Computed mutational analysis of an 81-residue minibinder against a metal-sensitive transcriptional regulator

The target was a metal-sensitive transcriptional regulator from the Terrabacteria group, possibly a single domain of the full protein. Regulators of this kind typically control genes that help bacteria cope with metal ions.

The site lay mostly on target helices and was rich in arginine, with R18, R20, R21, R31 and R55 on helices and R37 in a loop. Between these charges were polar glutamines (Q25, Q27, Q44, Q45), two glycines (G24, G28) and a small nonpolar patch formed by A48, V49, A51 and A52. M32 and the acidic residues D35 and E41 lay towards one edge.

All structures and effects described here were computed with a structure prediction model, not measured, and real binding may differ.

Target sequence: MTAYPRLDKITTDAAVRRLRRVEGQIQGVQRMLGDGRECAEIIQQIAAVRAALDRVALDLISTSLEQCLRMELRGKAPARSTLLKLQKTFLMLR

Starting minibinder sequence: MRAIIDVAARVLRELGITATVINADQLNEEVYDLEWDAKGDGKPDYNVFVVDNKDGTANLAVYKLIDGKYVYLAAVKAEIQ

Folding the sequences together gives this model.
Amino acid sequence: MTAYPRLDKITTDAAVRRLRRVEGQIQGVQRMLGDGRECAEIIQQIAAVRAALDRVALDLISTSLEQCLRMELRGKAPARSTLLKLQKTFLMLR
Amino acid sequence: MRAIIDVAARVLRELGITATVINADQLNEEVYDLEWDAKGDGKPDYNVFVVDNKDGTANLAVYKLIDGKYVYLAAVKAEIQ
């Protein structure tokens, strides 16, 4: 069994709430395209969608890292491969 | 952040919406996600995304929460005070 932490309900509920707003943003972009809005305007809204998705990913990664640190402080160190995987995942965001 | 909340509040009023900000997140250097209570129950009724153009203007998109879904209402450009 790996010692990789699981996402808790508070974290997943917050992520889902933000993703519900992203669903609205994407439908708004579809609406703007259908209305013939200017390209630059639409691209700005797409950039906002990307920012919101990046925040979801960052929050999930940050929470997982925090849980790994808590396990270490309690003497339940996670496997080294798990910490390296989490680091690699974090670098995908930048 | 205060200037971003203020411009969003003004845009909402121009759309005929009176609401109080209940959550304000800066997603990155340019993008803000704001949730608004219009019914006075402490729960979100509207969402406003703001993109700060860094030239004194911002582009805002306004969504209404209806039956668990955010429905696009408007997108406008406004001057940040």

The starting minibinder met this site mainly with its β-strands. Its D25, D33 and E35 formed salt bridges with target arginines, L27 and V31 covered the alanine patch, and F49, Y63, Y70 and Y72 supplied aromatic surface. Each variant below was compared with the working design, meaning the best design up to that point, which changed only where stated.

The first variant carried D33→E, on strand 2, and was expected to reduce affinity. D33 formed salt bridges with target R18 and R21, and E33 kept both. The differences lay nearby: binder E35 and F49 no longer packed against R21, nor Y70 against R20. The longer glutamate probably fitted less well among these neighbours, although its charge was unchanged.

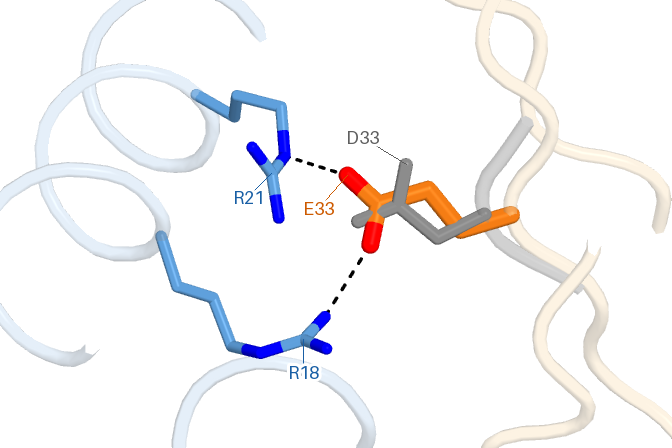
Close-up of D33→E, with the old side chain in gray, the new one in orange and target residues R18 and R21 in blue. These views use one predicted model apiece and draw its polar contacts as dashes; a bond that most other predictions lack is treated as absent in the text.

The next variant combined Q26→G on strand 1 with Y70→E on strand 5, and the pair was predicted to be severely damaging. In the working design, the backbone of Q26 hydrogen-bonded to target R55, while the Y70 ring lay against R20 and R21. The model gave no reliable placement for either new residue. Loss of the aromatic ring may have contributed, but the two mutations were not separated.

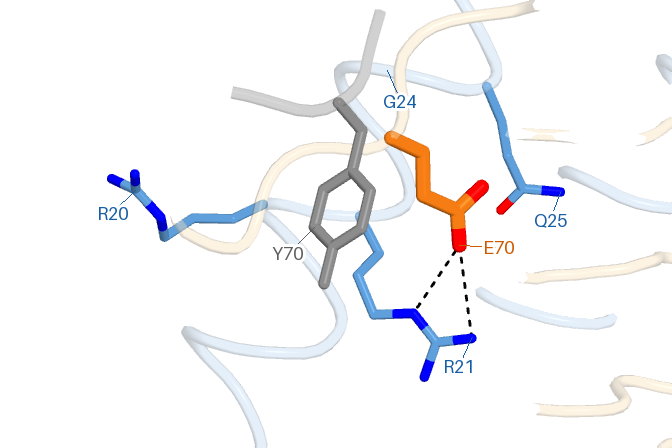
Close-up of Y70→E, with target residues R20, R21, G24 and Q25.

N23→D on strand 1 plus W36→F on strand 2 was predicted to be advantageous, and this variant became the working design. Neither position had a steady target contact before or after the change. Elsewhere, N47 gained a hydrogen bond to Q25, and F49 moved from R21 onto A48 and V49. In exchange, V31 lost its packing on A51 and Y72 its hydrogen bond to R37. These mixed changes do not clearly explain the gain; an indirect effect through the binder's own structure is possible, and credit cannot be divided between the two mutations.

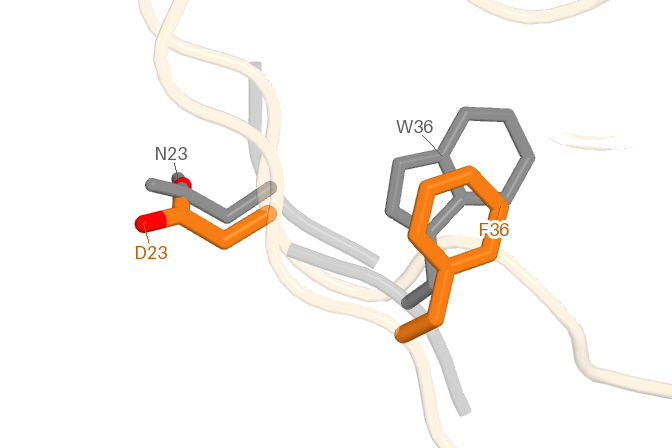
Close-up of N23→D and W36→F, with no target residue close enough to be drawn.

Y70→D, tested alone on strand 5, was expected to reduce affinity greatly. The tyrosine had packed on R20 and R21. The aspartate formed a salt bridge with R21 and a hydrogen bond to Q25, and also touched G24, but it lost contact with R20. The new charge pairing evidently did not compensate in the model, probably because the small acid lacks the broad aromatic surface of tyrosine.

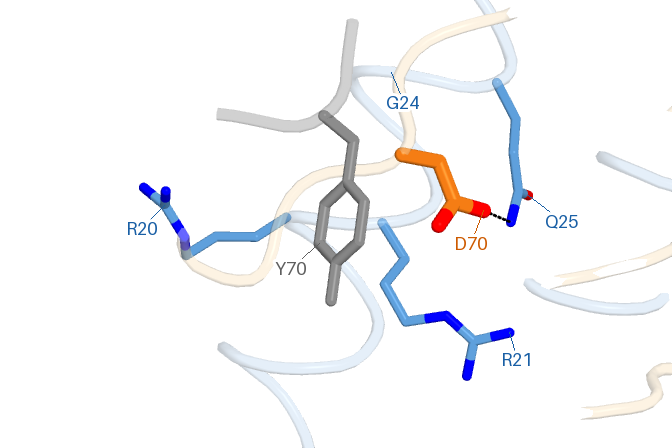
Close-up of Y70→D, with target residues R20, R21, G24 and Q25.

With V31→I on strand 2, predicted binding was strongly reduced. V31 packed on A48, and the larger isoleucine reached A47, A48 and A51. Y72 regained its hydrogen bond to R37, while N47 lost its bond to Q25 and F49 its contact with V49. More nonpolar contact at position 31 therefore did not mean a better prediction. The added bulk may have been poorly accommodated, but the contacts alone do not account for so large an effect.

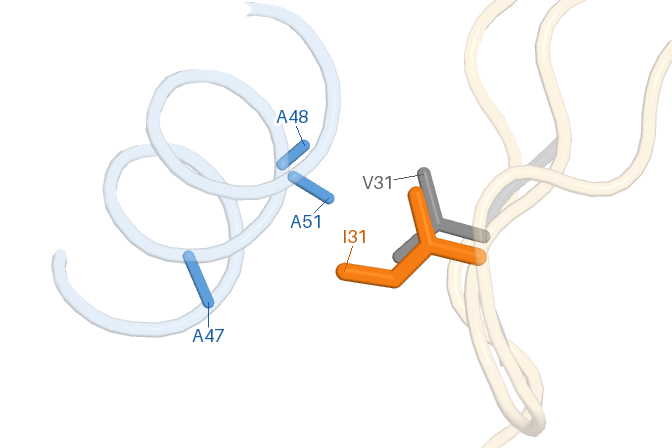
Close-up of V31→I, with target residues A47, A48 and A51.

D33→A plus E35→Y, both on strand 2, was predicted to be severely damaging. D33 had bridged R18 and R21, and E35 had both packed on R21 and formed a salt bridge with it. Neither replacement was placed reliably. The variant removed two negative charges facing a strongly positive part of the target, which is a likely reason for the loss, though the share due to each mutation is unknown.

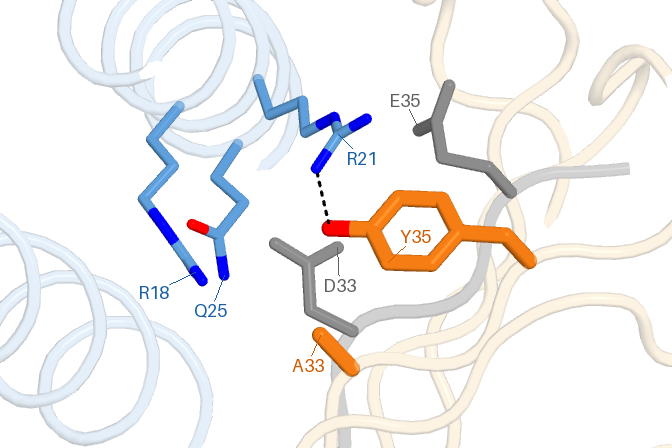
Close-up of D33→A and E35→Y, with target residues R18, R21 and Q25.

The variant E35→W plus N47→W, on strands 2 and 3, was likewise expected to reduce affinity greatly. E35 again supplied the salt bridge to R21, while N47 packed on R21 and hydrogen-bonded to Q25. No dependable position was predicted for either tryptophan. Two large, mostly nonpolar side chains probably suited this charged and polar region poorly, but the mutations were tested only together.

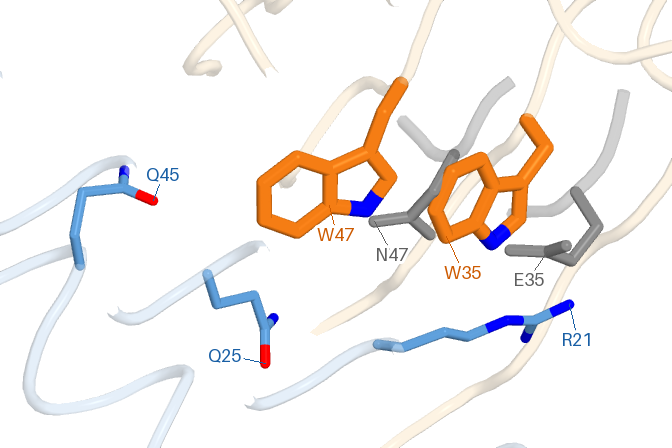
Close-up of E35→W and N47→W, with target residues R21, Q25 and Q45.

A75→Y on strand 5 was expected to enhance affinity, and it was carried forward in the working design. The alanine had made only a backbone hydrogen bond to target R37. That bond remained, and the tyrosine added packing on M32, R37, E41 and Q45 as well as a hydrogen bond to Q44. A side chain both aromatic and polar probably suited this mixed surface, where alanine had offered little.

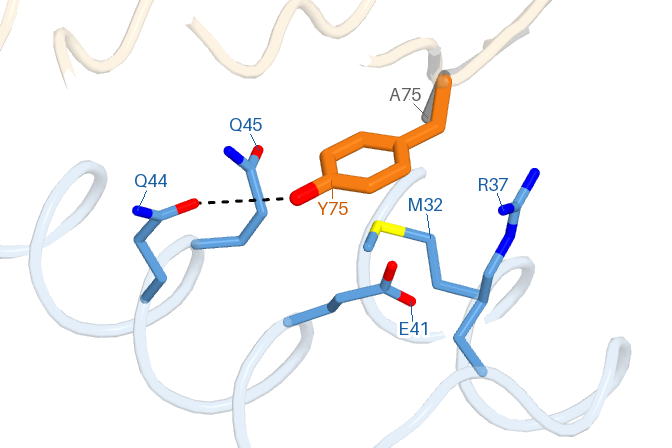
Close-up of A75→Y, with target residues M32, R37, E41, Q44 and Q45.

For F49→A on strand 3, predicted binding was reduced. The phenylalanine had packed on Q25, A48 and V49, whereas the alanine made only slight contact with Q25 and Q45. V31 regained packing on A51, but this did not offset the change. The likeliest reason is the loss of nonpolar bulk over the small patch.

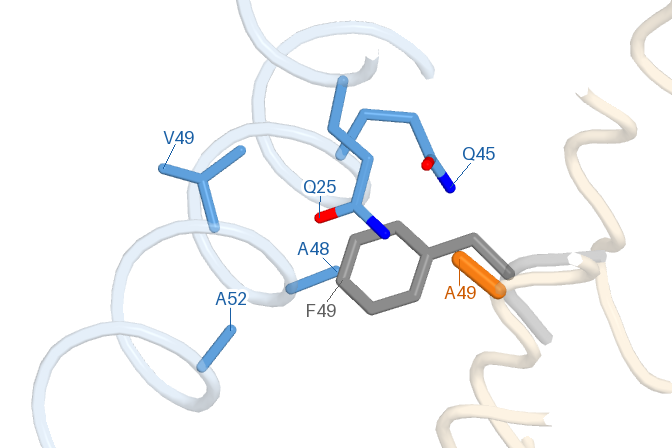
Close-up of F49→A, with target residues Q25, Q45, A48, V49 and A52.

N59→H on strand 4 plus Y70→W on strand 5 was predicted to be tolerated, with essentially no change, and the working design was kept. H59 retained the hydrogen bond to Q44, and W70 still packed on R20 and R21. D33 also packed on R21, and E35 gained a salt bridge with R17. Preserving an aromatic ring at position 70 probably helped, in contrast to the acidic replacements there.

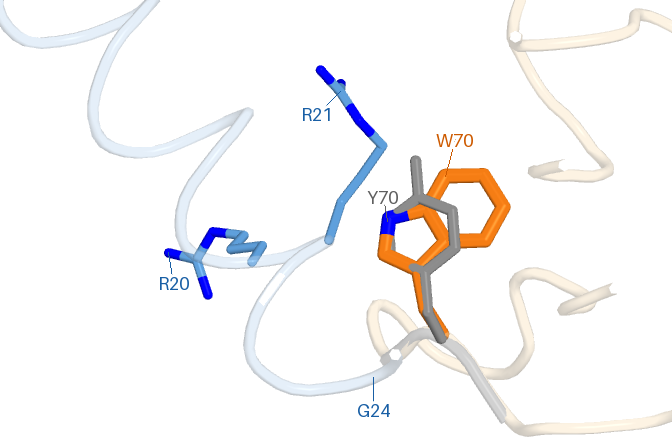
Close-up of Y70→W, with target residues R20, R21 and G24.

The variant F49→Y plus Y63→H, on strands 3 and 4, was expected to reduce affinity. Y49 still packed on Q25 but exchanged A48 and V49 for R21. H63 kept the contacts of Y63 with G24 and Q25. N47 lost its hydrogen bond to Q25, and N59 packed on Q44 instead of hydrogen-bonding to it. The added hydroxyl may have suited the nonpolar patch less well than phenylalanine, but a contribution from histidine cannot be excluded.

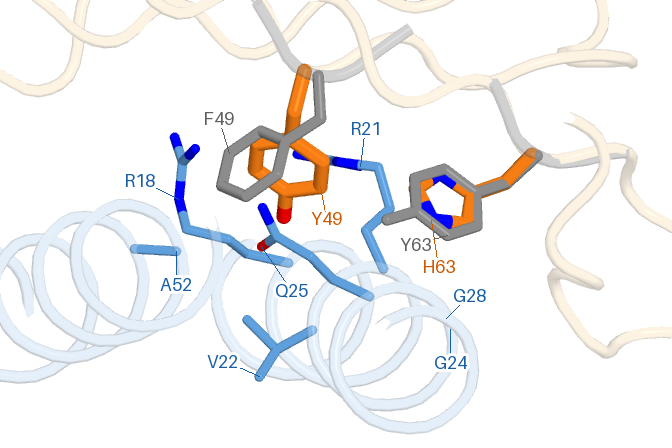
Close-up of F49→Y and Y63→H, with target residues including R21, G24, Q25 and G28.

With G68→A, in a binder loop, predicted binding was essentially unchanged, and the working design stayed as it was. Both residues made only slight contact with R20. One added methyl group at the margin of the interface would be expected to matter little.

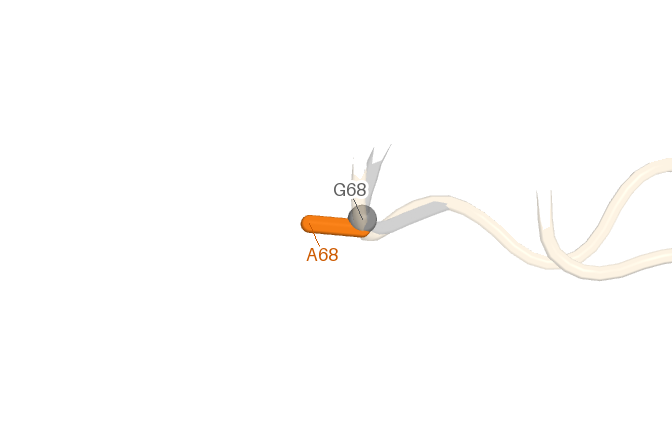
Close-up of G68→A, with no target residue close enough to be drawn.

E35→A on strand 2 plus N59→Q on strand 4 was predicted to be severely damaging. A35 had no steady target contact, so the salt bridge and packing on R21 were gone. Q59 packed on Q44 but no longer hydrogen-bonded to it. F49 also left A48 and V49, and N47 lost its bond to Q25. Removal of the negative charge at position 35 is a plausible main cause, though N59→Q was present as well.

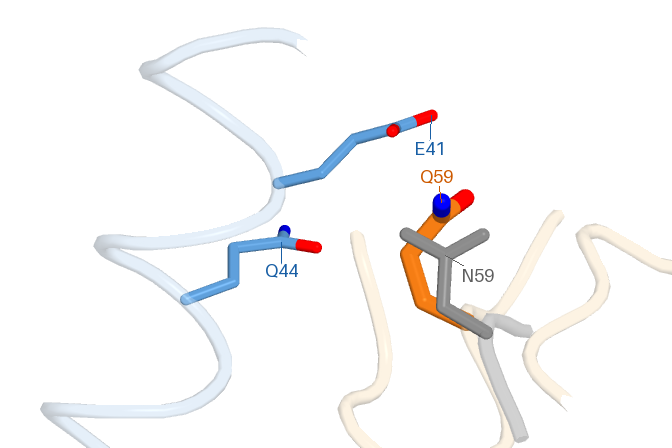
Close-up of N59→Q, with target residues E41 and Q44.

When D25→Y on strand 1 was joined with F49→Y on strand 3, affinity was expected to fall sharply. D25 had formed salt bridges with R18 and R55; Y25 only grazed R18. Y49 packed on and hydrogen-bonded to Q25 but left A48 and V49. The backbone hydrogen bond from Q26 to R55 also disappeared. Loss of an acid beside two arginines probably contributed, without being isolated from the change at position 49.

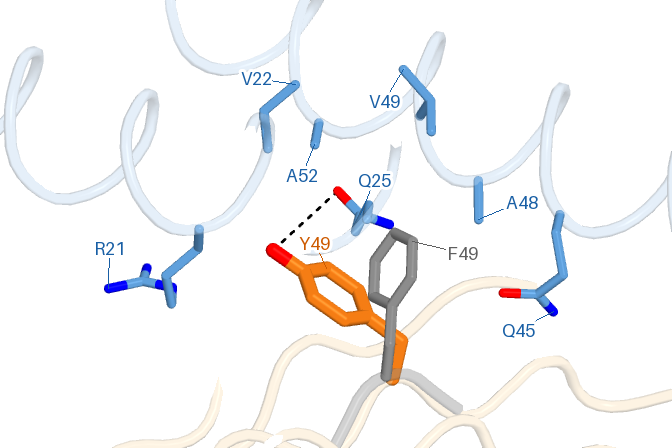
Close-up of F49→Y, with target residues including Q25, Q45, A48 and V49.

D25→E on strand 1 plus Y75→S on strand 5 was predicted to be severely damaging. E25 kept both salt bridges and added packing on R55. S75, however, retained only slight contacts with M32, R37 and E41 and lost the hydrogen bonds to R37 and Q44. The small serine probably could not replace the surface of tyrosine, although D25→E may have played some part.

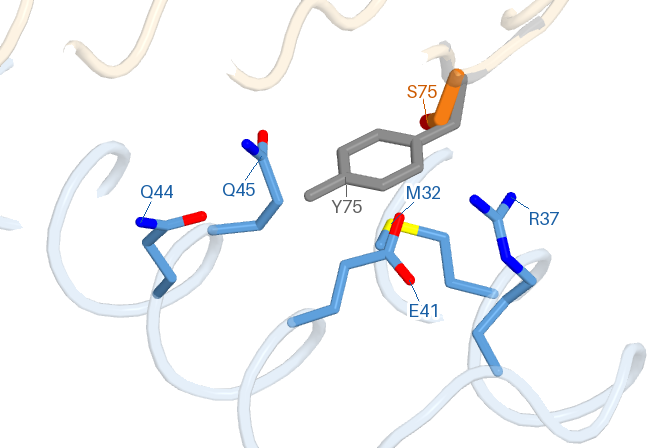
Close-up of Y75→S, with target residues M32, R37, E41, Q44 and Q45.

In the variant D25→E plus Y63→D, on strands 1 and 4, predicted binding was reduced. E25 again bridged R18 and R55, but now lay near the like-charged target residue D59. D63 replaced the packing of Y63 on G24 and Q25 with hydrogen bonds to the side chain and backbone of Q25. Lost aromatic surface and the nearby like charge are both possible reasons, and the variant does not distinguish them.

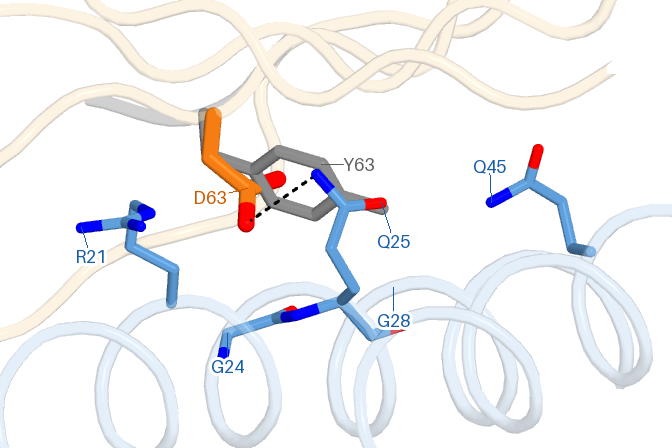
Close-up of Y63→D, with target residues R21, G24, Q25, G28 and Q45.

F49→L on strand 3 was predicted to be tolerated, leaving affinity about the same and the working design in place. L49 kept the packing on Q25 and A48 and lost only that on V49. A sizeable nonpolar side chain therefore seemed sufficient here, whether or not it was aromatic.

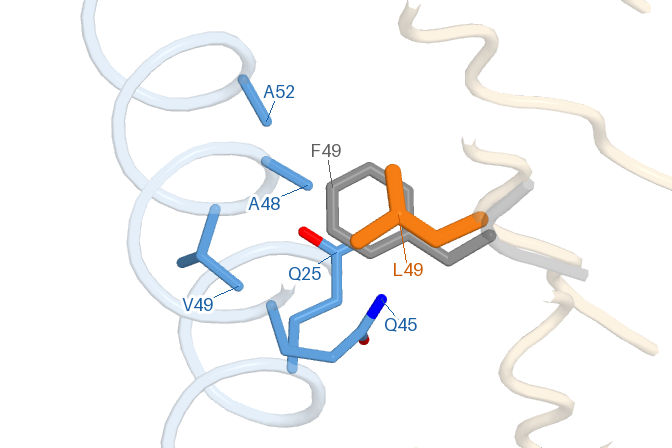
Close-up of F49→L, with target residues Q25, Q45, A48, V49 and A52.

Y72→L on strand 5 also left predicted binding essentially unchanged, and the working design was retained. Y72 had packed on G28, R31 and M32, with a backbone hydrogen bond to Q27. L72 still packed on G28 and R31, and its backbone bonded to R31 instead. The remaining nonpolar contact probably made up for the lost ring.

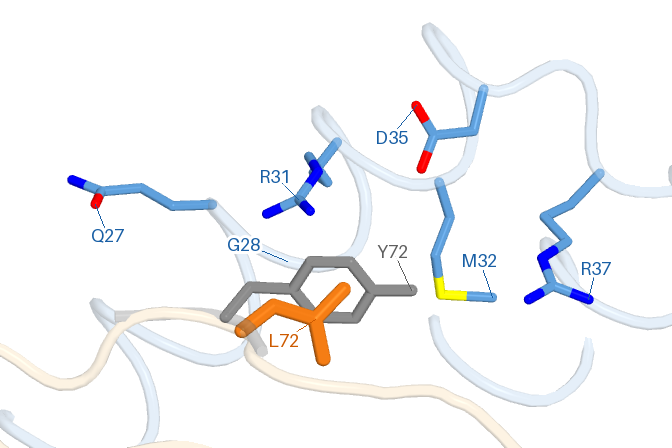
Close-up of Y72→L, with target residues Q27, G28, R31, M32, D35 and R37.

The best design overall therefore carried N23→D, W36→F and A75→Y, and its predicted binding was greatly improved over the starting minibinder.

Final minibinder sequence: MRAIIDVAARVLRELGITATVIDADQLNEEVYDLEFDAKGDGKPDYNVFVVDNKDGTANLAVYKLIDGKYVYLAYVKAEIQ

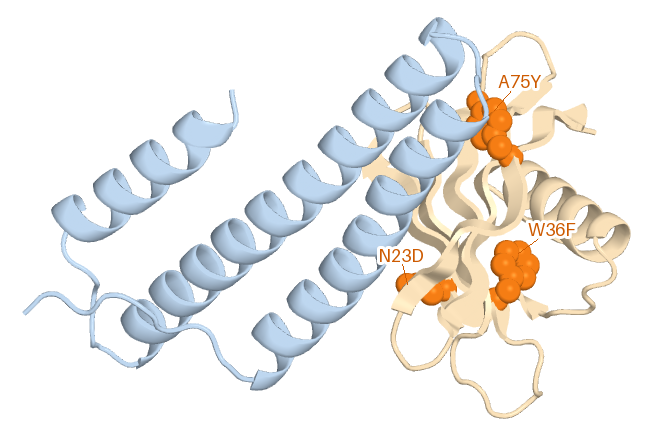
The whole final complex, with the target in pale blue, the binder in pale orange and the side chains that differ from the start as orange spheres.

Taken together, the predictions favored a binder that answers the target's arginines with well-placed acids. D33 and E35 faced R18 and R21, and D25 faced R18 and R55. At position 33, aspartate was preferred to the longer glutamate. Every replacement of E35 coincided with a large loss, but always alongside another mutation, so its importance is likely rather than isolated. The same caution applies to D25.

Charge alone was not enough. Position 70 favored an aromatic ring over R20 and R21: aspartate was strongly unfavorable even with a new salt bridge, whereas tryptophan appeared acceptable in a paired variant. Position 75 favored tyrosine, which reached M32, R37, E41, Q44 and Q45. Over A48 and V49, position 49 called for a sizeable nonpolar side chain; phenylalanine and leucine were predicted to be equivalent, alanine was too small, and tyrosine appeared only in weaker pairs. Position 31 favored valine over the bulkier isoleucine.

Some positions were more permissive. Leucine could replace Y72, and alanine could replace G68. Tyrosine remained the preferred choice at position 63, though its alternatives were never tested alone. The predictions therefore advise against removing acids that face arginines, trading aromatic surface for charge at position 70, or adding bulk at position 31 merely to gain contacts.